# Shaping a minibinder for a PRD domain-containing protein

Our target was a PRD domain-containing protein: MELAMEAQEIIRQSAEPEKLQSIIKQTSARLAEAQIEPTELQWTILINHLNEMLNRSREGTTLAGVDRTLFTELTPETLKIAEETTEAIGQLSEDEWYVLAVHFEVAKQNN

The starting minibinder was: SPIIRELEKHADDVKTDPKAKLAVYSLVGALVSFSKKDPQLKKEFEEVLNAHPEVRKIYEKLKIV

Predicted starting complex, target first:
Amino acid sequence: MELAMEAQEIIRQSAEPEKLQSIIKQTSARLAEAQIEPTELQWTILINHLNEMLNRSREGTTLAGVDRTLFTELTPETLKIAEETTEAIGQLSEDEWYVLAVHFEVAKQNN
Amino acid sequence: SPIIRELEKHADDVKTDPKAKLAVYSLVGALVSFSKKDPQLKKEFEEVLNAHPEVRKIYEKLKIV
């Protein structure tokens, strides 16, 4: 997987760079299995979001006020990948599934 | 900036195209984060928000998340 310099910088600056790399690898494998191929920019955005999820997990904070108007376009496939990824990080609310799935759904629309 | 160019690509379609709305949600969320440490990016982001009311609506919802 080829990452932009900005994504590499996010990993390097992470409070948990080894854990972030592990989550990226797991996420990449799940997306590849589903034939979802994020662009380089989409990966940078996704990696930033994954790092923020790791920060929330470590700090014990939760997302709140998730915008339900965006959920009608999420497919079961992207929600399942998001659930698995969120659970691999651990200590996060179910709202994380929906926000993360947006990133996967946008990438799924690539063609 | 590539992220601003990508946002502008979808900005006029947010109201009518669900794919554009999801893309804008993703891009605005990222810009909220990235612009905290990049004043030039923040300025460009604000210019897009001022030009596109539907993008601004998504931004306002994300500020409380």
């Amino acid at each position: 997987m080829e990452l932009a310099m900005e994504a590499q910088e996010i990993i390097r600056q992470s409070a948990e760079p080894e854990k972030l790399q592990s989550i990226i690898k797991q996420t990449s494998a799940r997306l590849a299995e589903a034939q979802i191929e994020p662009t380089e920019l989409q990966w940078t955005i996704l990696i930033n979001h994954l790092n923020e999820m790791l920060n929330r997990s470590r700090e014990g904070t939760t997302l709140a006020g998730v915008d339900r108007t965006l959920f009608t376009e999420l497919t079961p496939e992207t929600l399942k990948i998001a659930e698995e990824t969120t659970e691999a990080i651990g200590q996060l609310s179910e709202d994380e599934w929906y926000v993360l799935a947006v990133h996967f759904e946008v990438a799924k629309q690539n063609n | 900036s590539p992220i601003i160019r990508e946002l502008e690509k979808h900005a006029d379609d947010v109201k009518t195209d669900p794919k554009a709305k999801l893309a804008v949600y993703s891009l605005v969320g990222a810009l909220v984060s990235f612009s905290k440490k990049d004043p030039q990016l923040k300025k460009e982001f604000e210019e897009v928000l001022n030009a596109h009311p539907e993008v601004r609506k998504i931004y306002e919802k994300l500020k409380i998340v």

Every structure and binding outcome here was computed, and none was checked by experiment.

## The binder's first two helices

Our first trial was L22→M, in helix 2, where leucine lay against the target's E73, V102 and E105. With this substitution, the binder was predicted to grip about as tightly as the start, so leucine stayed. Methionine reached the same residues, probably because it is similarly sized and hydrophobic.

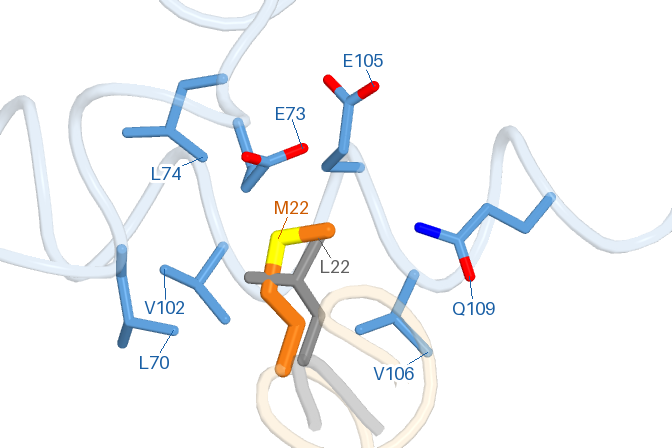
L22→M near target E73, V102 and E105, with the old side chain gray, the new one orange and target residues blue. Throughout, dashed lines are the polar contacts of just the one model drawn; the text counts only contacts that most of the models share.

Trial 2 paired P2→W in helix 1 with L27→Y in helix 2. The proline had grazed target L41, and the leucine target I45. With both substitutions in place, the binder was predicted to underperform the start by far. The new rings settled against those same residues, so the contacts didn't explain the drop.

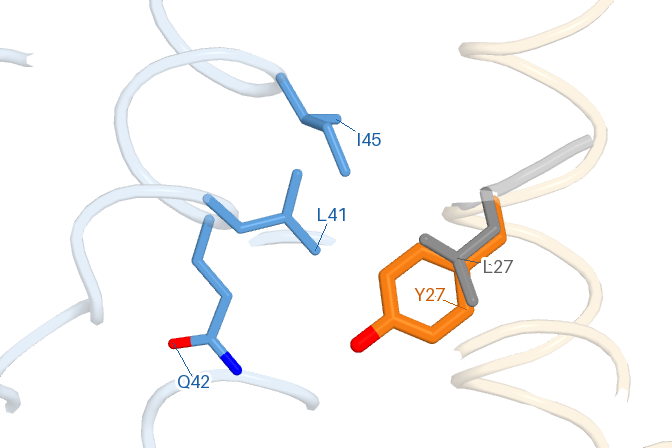
L27→Y beside target L41, Q42 and I45.

Next came I3→R and F34→L. I3 had rested on target I45, and F34 on target I10 and N48. For predicted binding, the pair was highly detrimental. Arginine traded I45 for a salt bridge to the target's E6, while leucine kept only N48. Lost hydrophobic packing, at either position, probably outweighed the new charge pair.

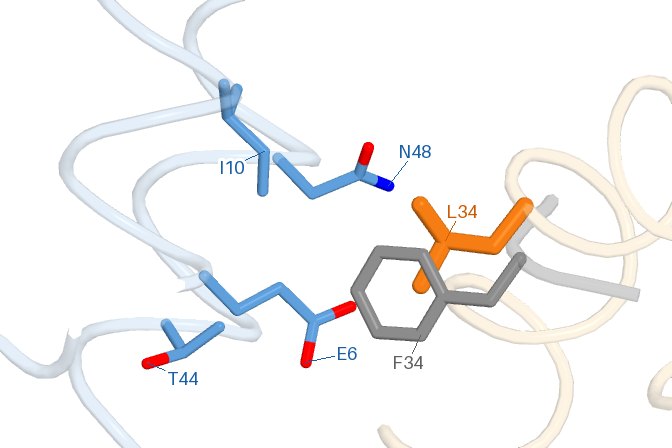
F34→L near target I10 and N48.

Trial 4 made L27→Y alone, replacing the leucine that skimmed target I45. The binder was expected to hold on more tightly than the start, and became the best design so far. Tyrosine's broad ring lay against I45, perhaps covering it better, although binder I3 lost that contact. Binder A23 and K61 also reached target V106 and L70, respectively. Looking back, we could trace trial 2's drop to adding P2→W.

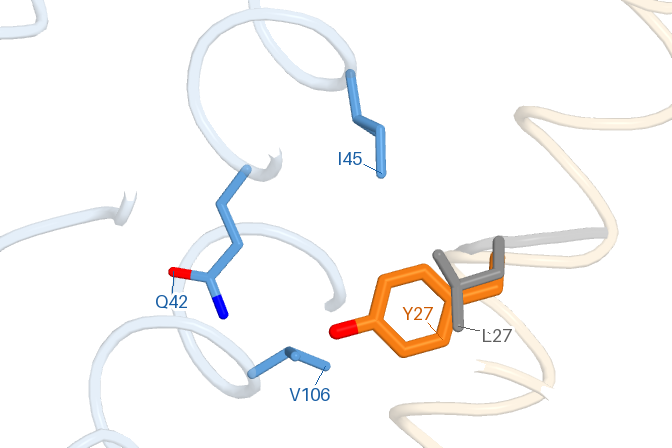
L27→Y with target Q42, I45 and V106.

## Around the target's L70, F71 and V102

Trial 5 added I3→Y, Y25→K and I64→N. On the target, I3 had by now been touching L41; Y25 had covered L70, F71 and V102; and I64, in the binder's tail, had met A64. This binder outperformed the best design so far in the prediction, and all three substitutions were kept.

Y3 hydrogen-bonded to target E6 and lay across L41 and I45. K25 held only target L70, adding a hydrogen bond to its backbone, and N64 had no lasting partner. Tyrosine's mix of packing and hydrogen bonding may have helped, but we couldn't credit any one change.

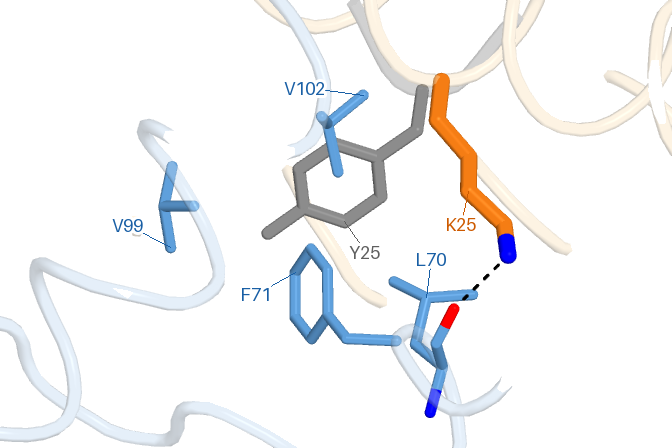
Y25→K facing target L70, F71 and V102.

Then came K25→I and G29→L, both in helix 2. Lysine had contacted target L70, while glycine had touched nothing consistently. For modelled binding, the pair was beneficial, and both were carried forward. I25 spanned target L70, F71 and V102, and L29 reached V99 and H103. Binder K19 also gained a backbone hydrogen bond to target Q109. Together, the new side chains plausibly filled out a largely hydrophobic patch.

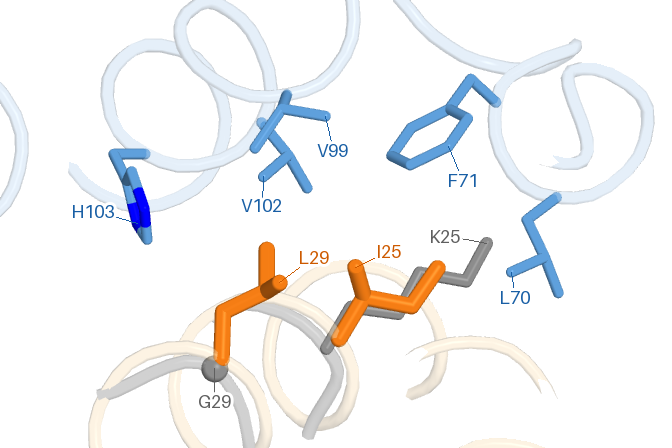
K25→I and G29→L against target L70, F71, V99, V102 and H103.

Trial 7 combined E6→W, L22→I and N64→Y. The binder's E6 and N64 had only brushed target L41 and A64, respectively, while L22 sat against E73 and V102. The predicted grip was looser than that of the best design so far. Neither new ring found firm contact, and I22 exchanged target V102 for E105. Packing on target F71 and I10 also disappeared, suggesting a poorer fit across the interface.

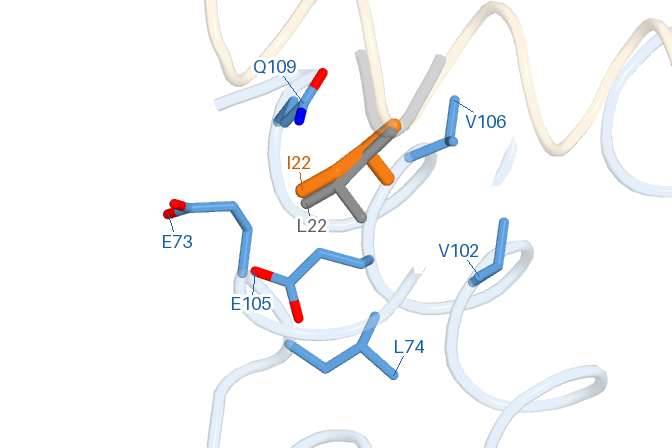
L22→I near target E73, V102 and E105.

## Facing the target's H103

Trial 8 brought S26→R and the reversal Y27→L. Serine had hydrogen-bonded to target H103 and touched V106, and tyrosine had covered I45. This binder was computed to underperform the best design so far. Arginine lay along target I45, H103 and V106 without the hydrogen bond, and leucine hardly reached I45. Undoing trial 4 probably cost something, so we couldn't blame arginine alone.

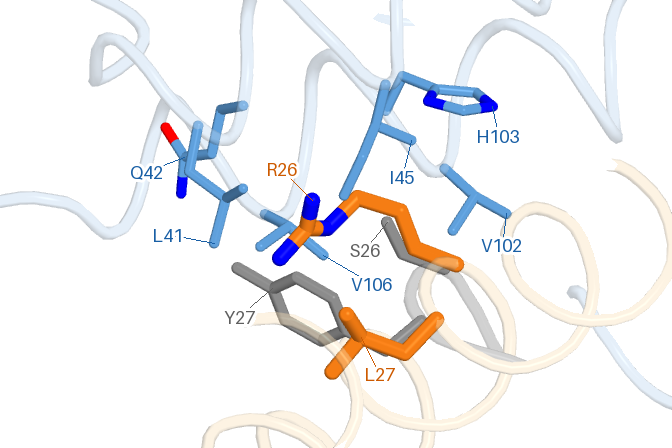
S26→R and Y27→L beside target I45, H103 and V106.

What about S26→D by itself, replacing that same partner of target H103 and V106? For predicted binding, it was detrimental, and serine stayed. Aspartate kept both contacts, including the hydrogen bond, but binder L22, A23 and I25 each lost hydrophobic packing. A charge may have been harder to accommodate here than a small, neutral hydroxyl.

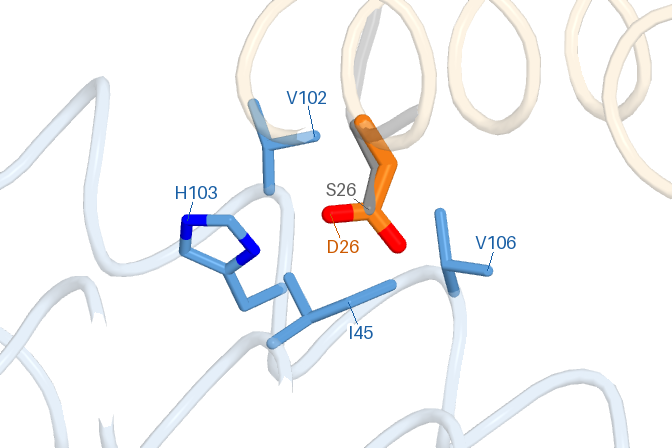
S26→D near target H103 and V106.

## Along the target's T69 to L74

Trial 10 revisited L22→M, with leucine now touching target E73 and V102. The binder was expected to grip about as tightly as the best design so far, which stood. Methionine kept V102 and swapped target E73 for L74, apparently an even trade.

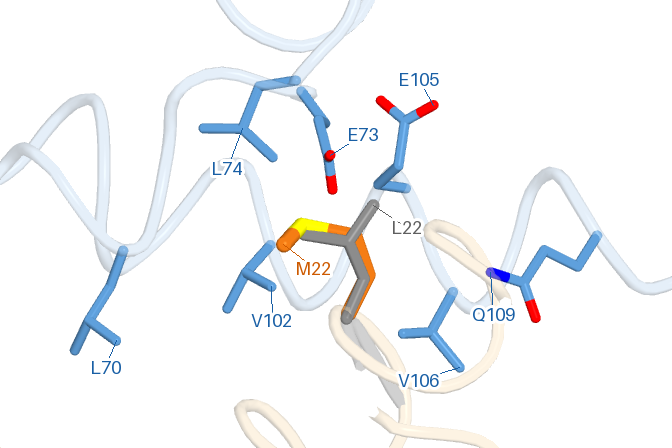
L22→M among target E73, L74 and V102.

Next door, K21→N replaced a lysine that only grazed target T69 and L70. In the prediction, this binder matched the best design so far and was set aside. Asparagine just brushed L70, suggesting a peripheral position. Binder K61 lost its salt bridge to target D67 at no evident cost.

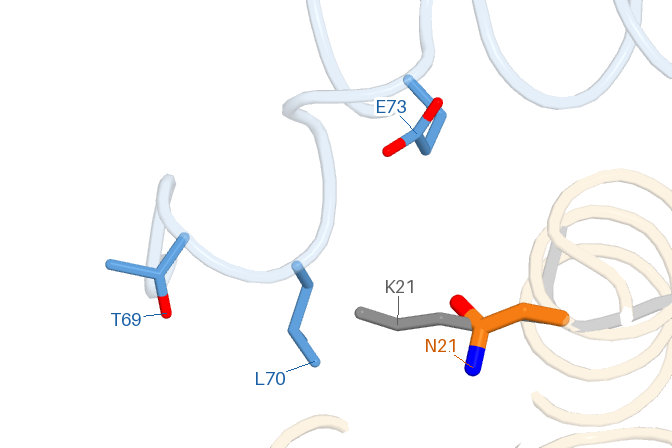
K21→N beside target T69, L70 and E73.

## Across the interface, from the target's I10 to its Q109

Trial 12 joined P18→I, F34→T and N64→S. On the target, P18 had touched E73, F34 had lain against I10 and N48, and N64 had skimmed A64. For computed binding, the combination was detrimental. I18 and S64 kept their predecessors' contacts, but threonine lost both of phenylalanine's and barely reached target E6. Losing the large ring was a plausible cause, though it wasn't tested alone.

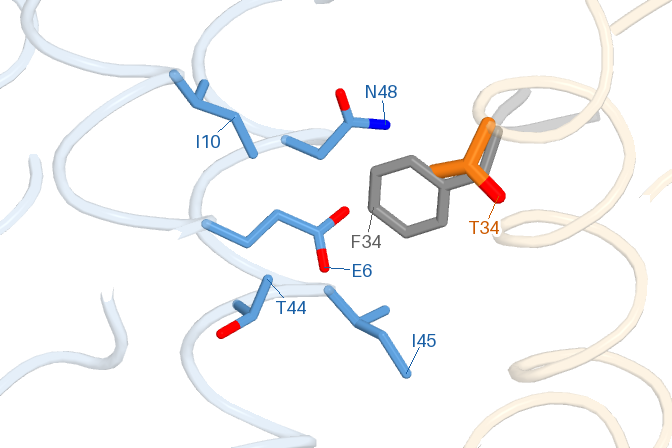
F34→T near target E6, I10 and N48.

Trial 13 made I25→M, where isoleucine covered target L70, F71 and V102. The modelled grip was about as tight as that of the best design so far, so isoleucine remained. Methionine covered the same patch, suggesting that the exact shape here mattered little.

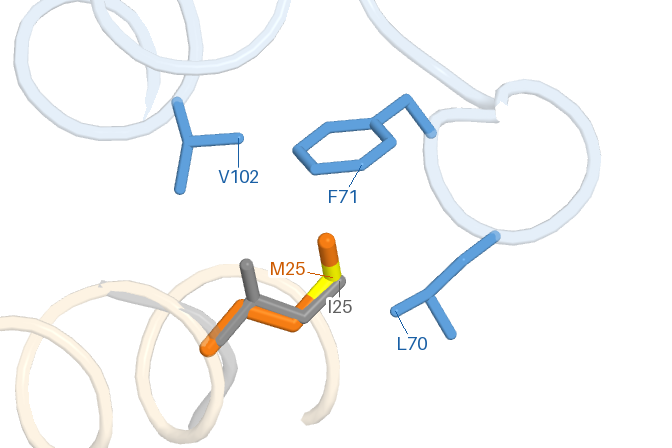
I25→M against target L70, F71 and V102.

Then we had K19→N and L29→I. Lysine had touched target Q109 and made a backbone hydrogen bond with it, while leucine met V99 and H103. The binder was predicted to match the best design so far, and neither change was kept. All those contacts survived, probably because a backbone bond needs no particular side chain and isoleucine resembles leucine.

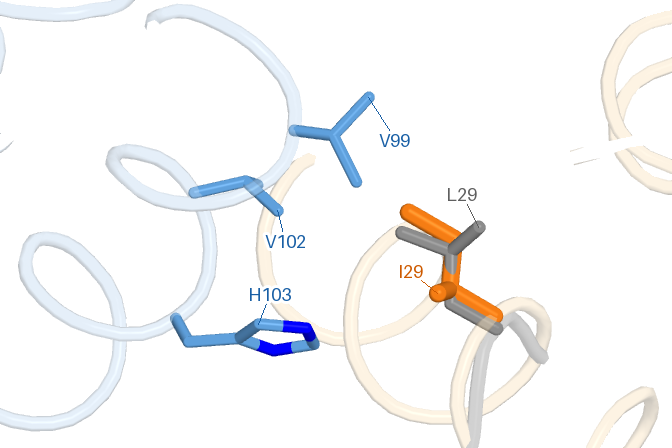
L29→I beside target V99 and H103.

Back in helix 1, trial 15 made Y3→L and E6→I. Tyrosine had hydrogen-bonded to the target's E6 and covered L41 and I45, while the binder's own E6 grazed L41. For predicted binding, the pair was neutral, and it wasn't adopted. Leucine kept the packing without the hydrogen bond, and isoleucine still only grazed L41. That bond therefore seemed dispensable.

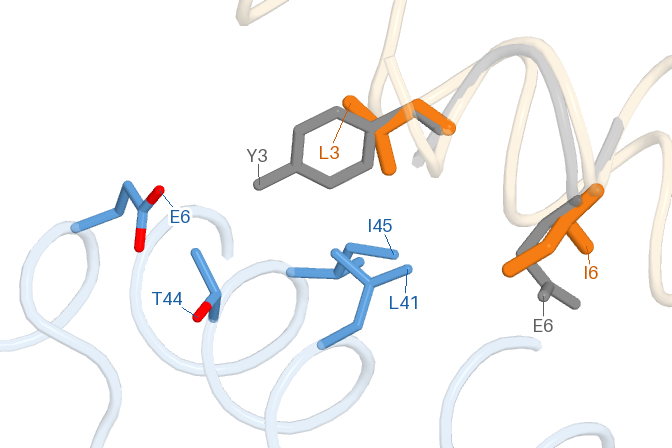
Binder Y3→L and E6→I near target E6, L41 and I45.

Trial 16 combined A30→W, F34→H and, in helix 4, L62→W. On the target, A30 had touched I45, F34 had met I10 and N48, and L62 had rested on L70. The binder was predicted to grip far more loosely than the best design so far.

W30 spread over target I10, T44, I45 and N48, and W62 over L70, F71 and V99. Yet H34 kept only N48, and binder I25, S26 and L29 each lost packing. The bulky rings may have pried helix 2 away, though we couldn't separate that from losing phenylalanine.

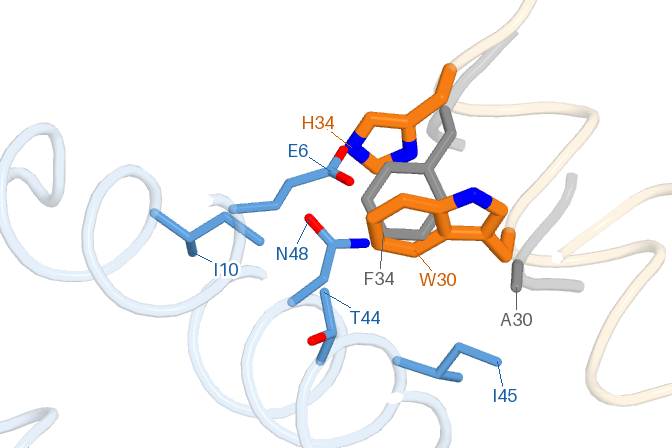
A30→W and F34→H among target I10, T44, I45 and N48.

## The whole interface

The best design overall came from trial 6: SPYIRELEKHADDVKTDPKAKLAVISYVLALVSFSKKDPQLKKEFEEVLNAHPEVRKIYEKLKNV

It carried I3→Y, Y25→I, L27→Y, G29→L and I64→N. Its interface was modelled with confidence, and its predicted binding was far better than the start's.

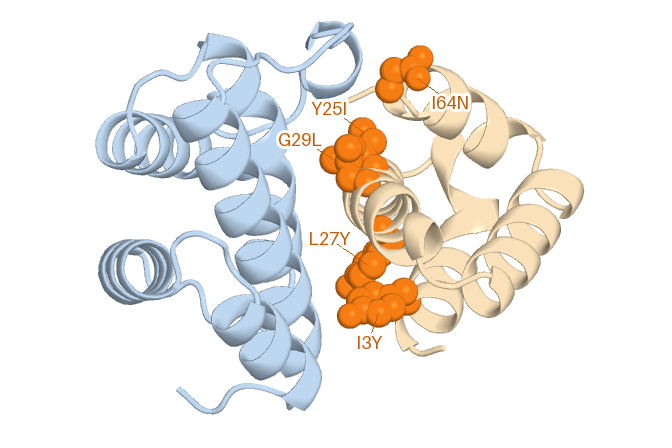
The final complex, with the target pale blue, the binder pale orange and side chains that differ from the start as orange spheres.

So what did this target want? The predictions favored a largely hydrophobic face on helix 2. That meant leucine or methionine at 22 and isoleucine or methionine at 25, around target V102, with leucine or isoleucine at 29 against V99 and H103. Tyrosine at 27, on target I45, was the only substitution that helped when tested alone. In helix 1, either tyrosine or leucine at 3 served to cover target L41 and I45.

The favored design also kept F34 against target I10 and N48, and a small, neutral S26 bonded to target H103. Binder S33 hydrogen-bonded to target N48 and E52, but was never varied.

The predictions argued against a charge at binder position 26 and tryptophan at 2. Less certainly, since these came in combinations, they disfavored replacing F34 or crowding positions 30 and 62 with tryptophan.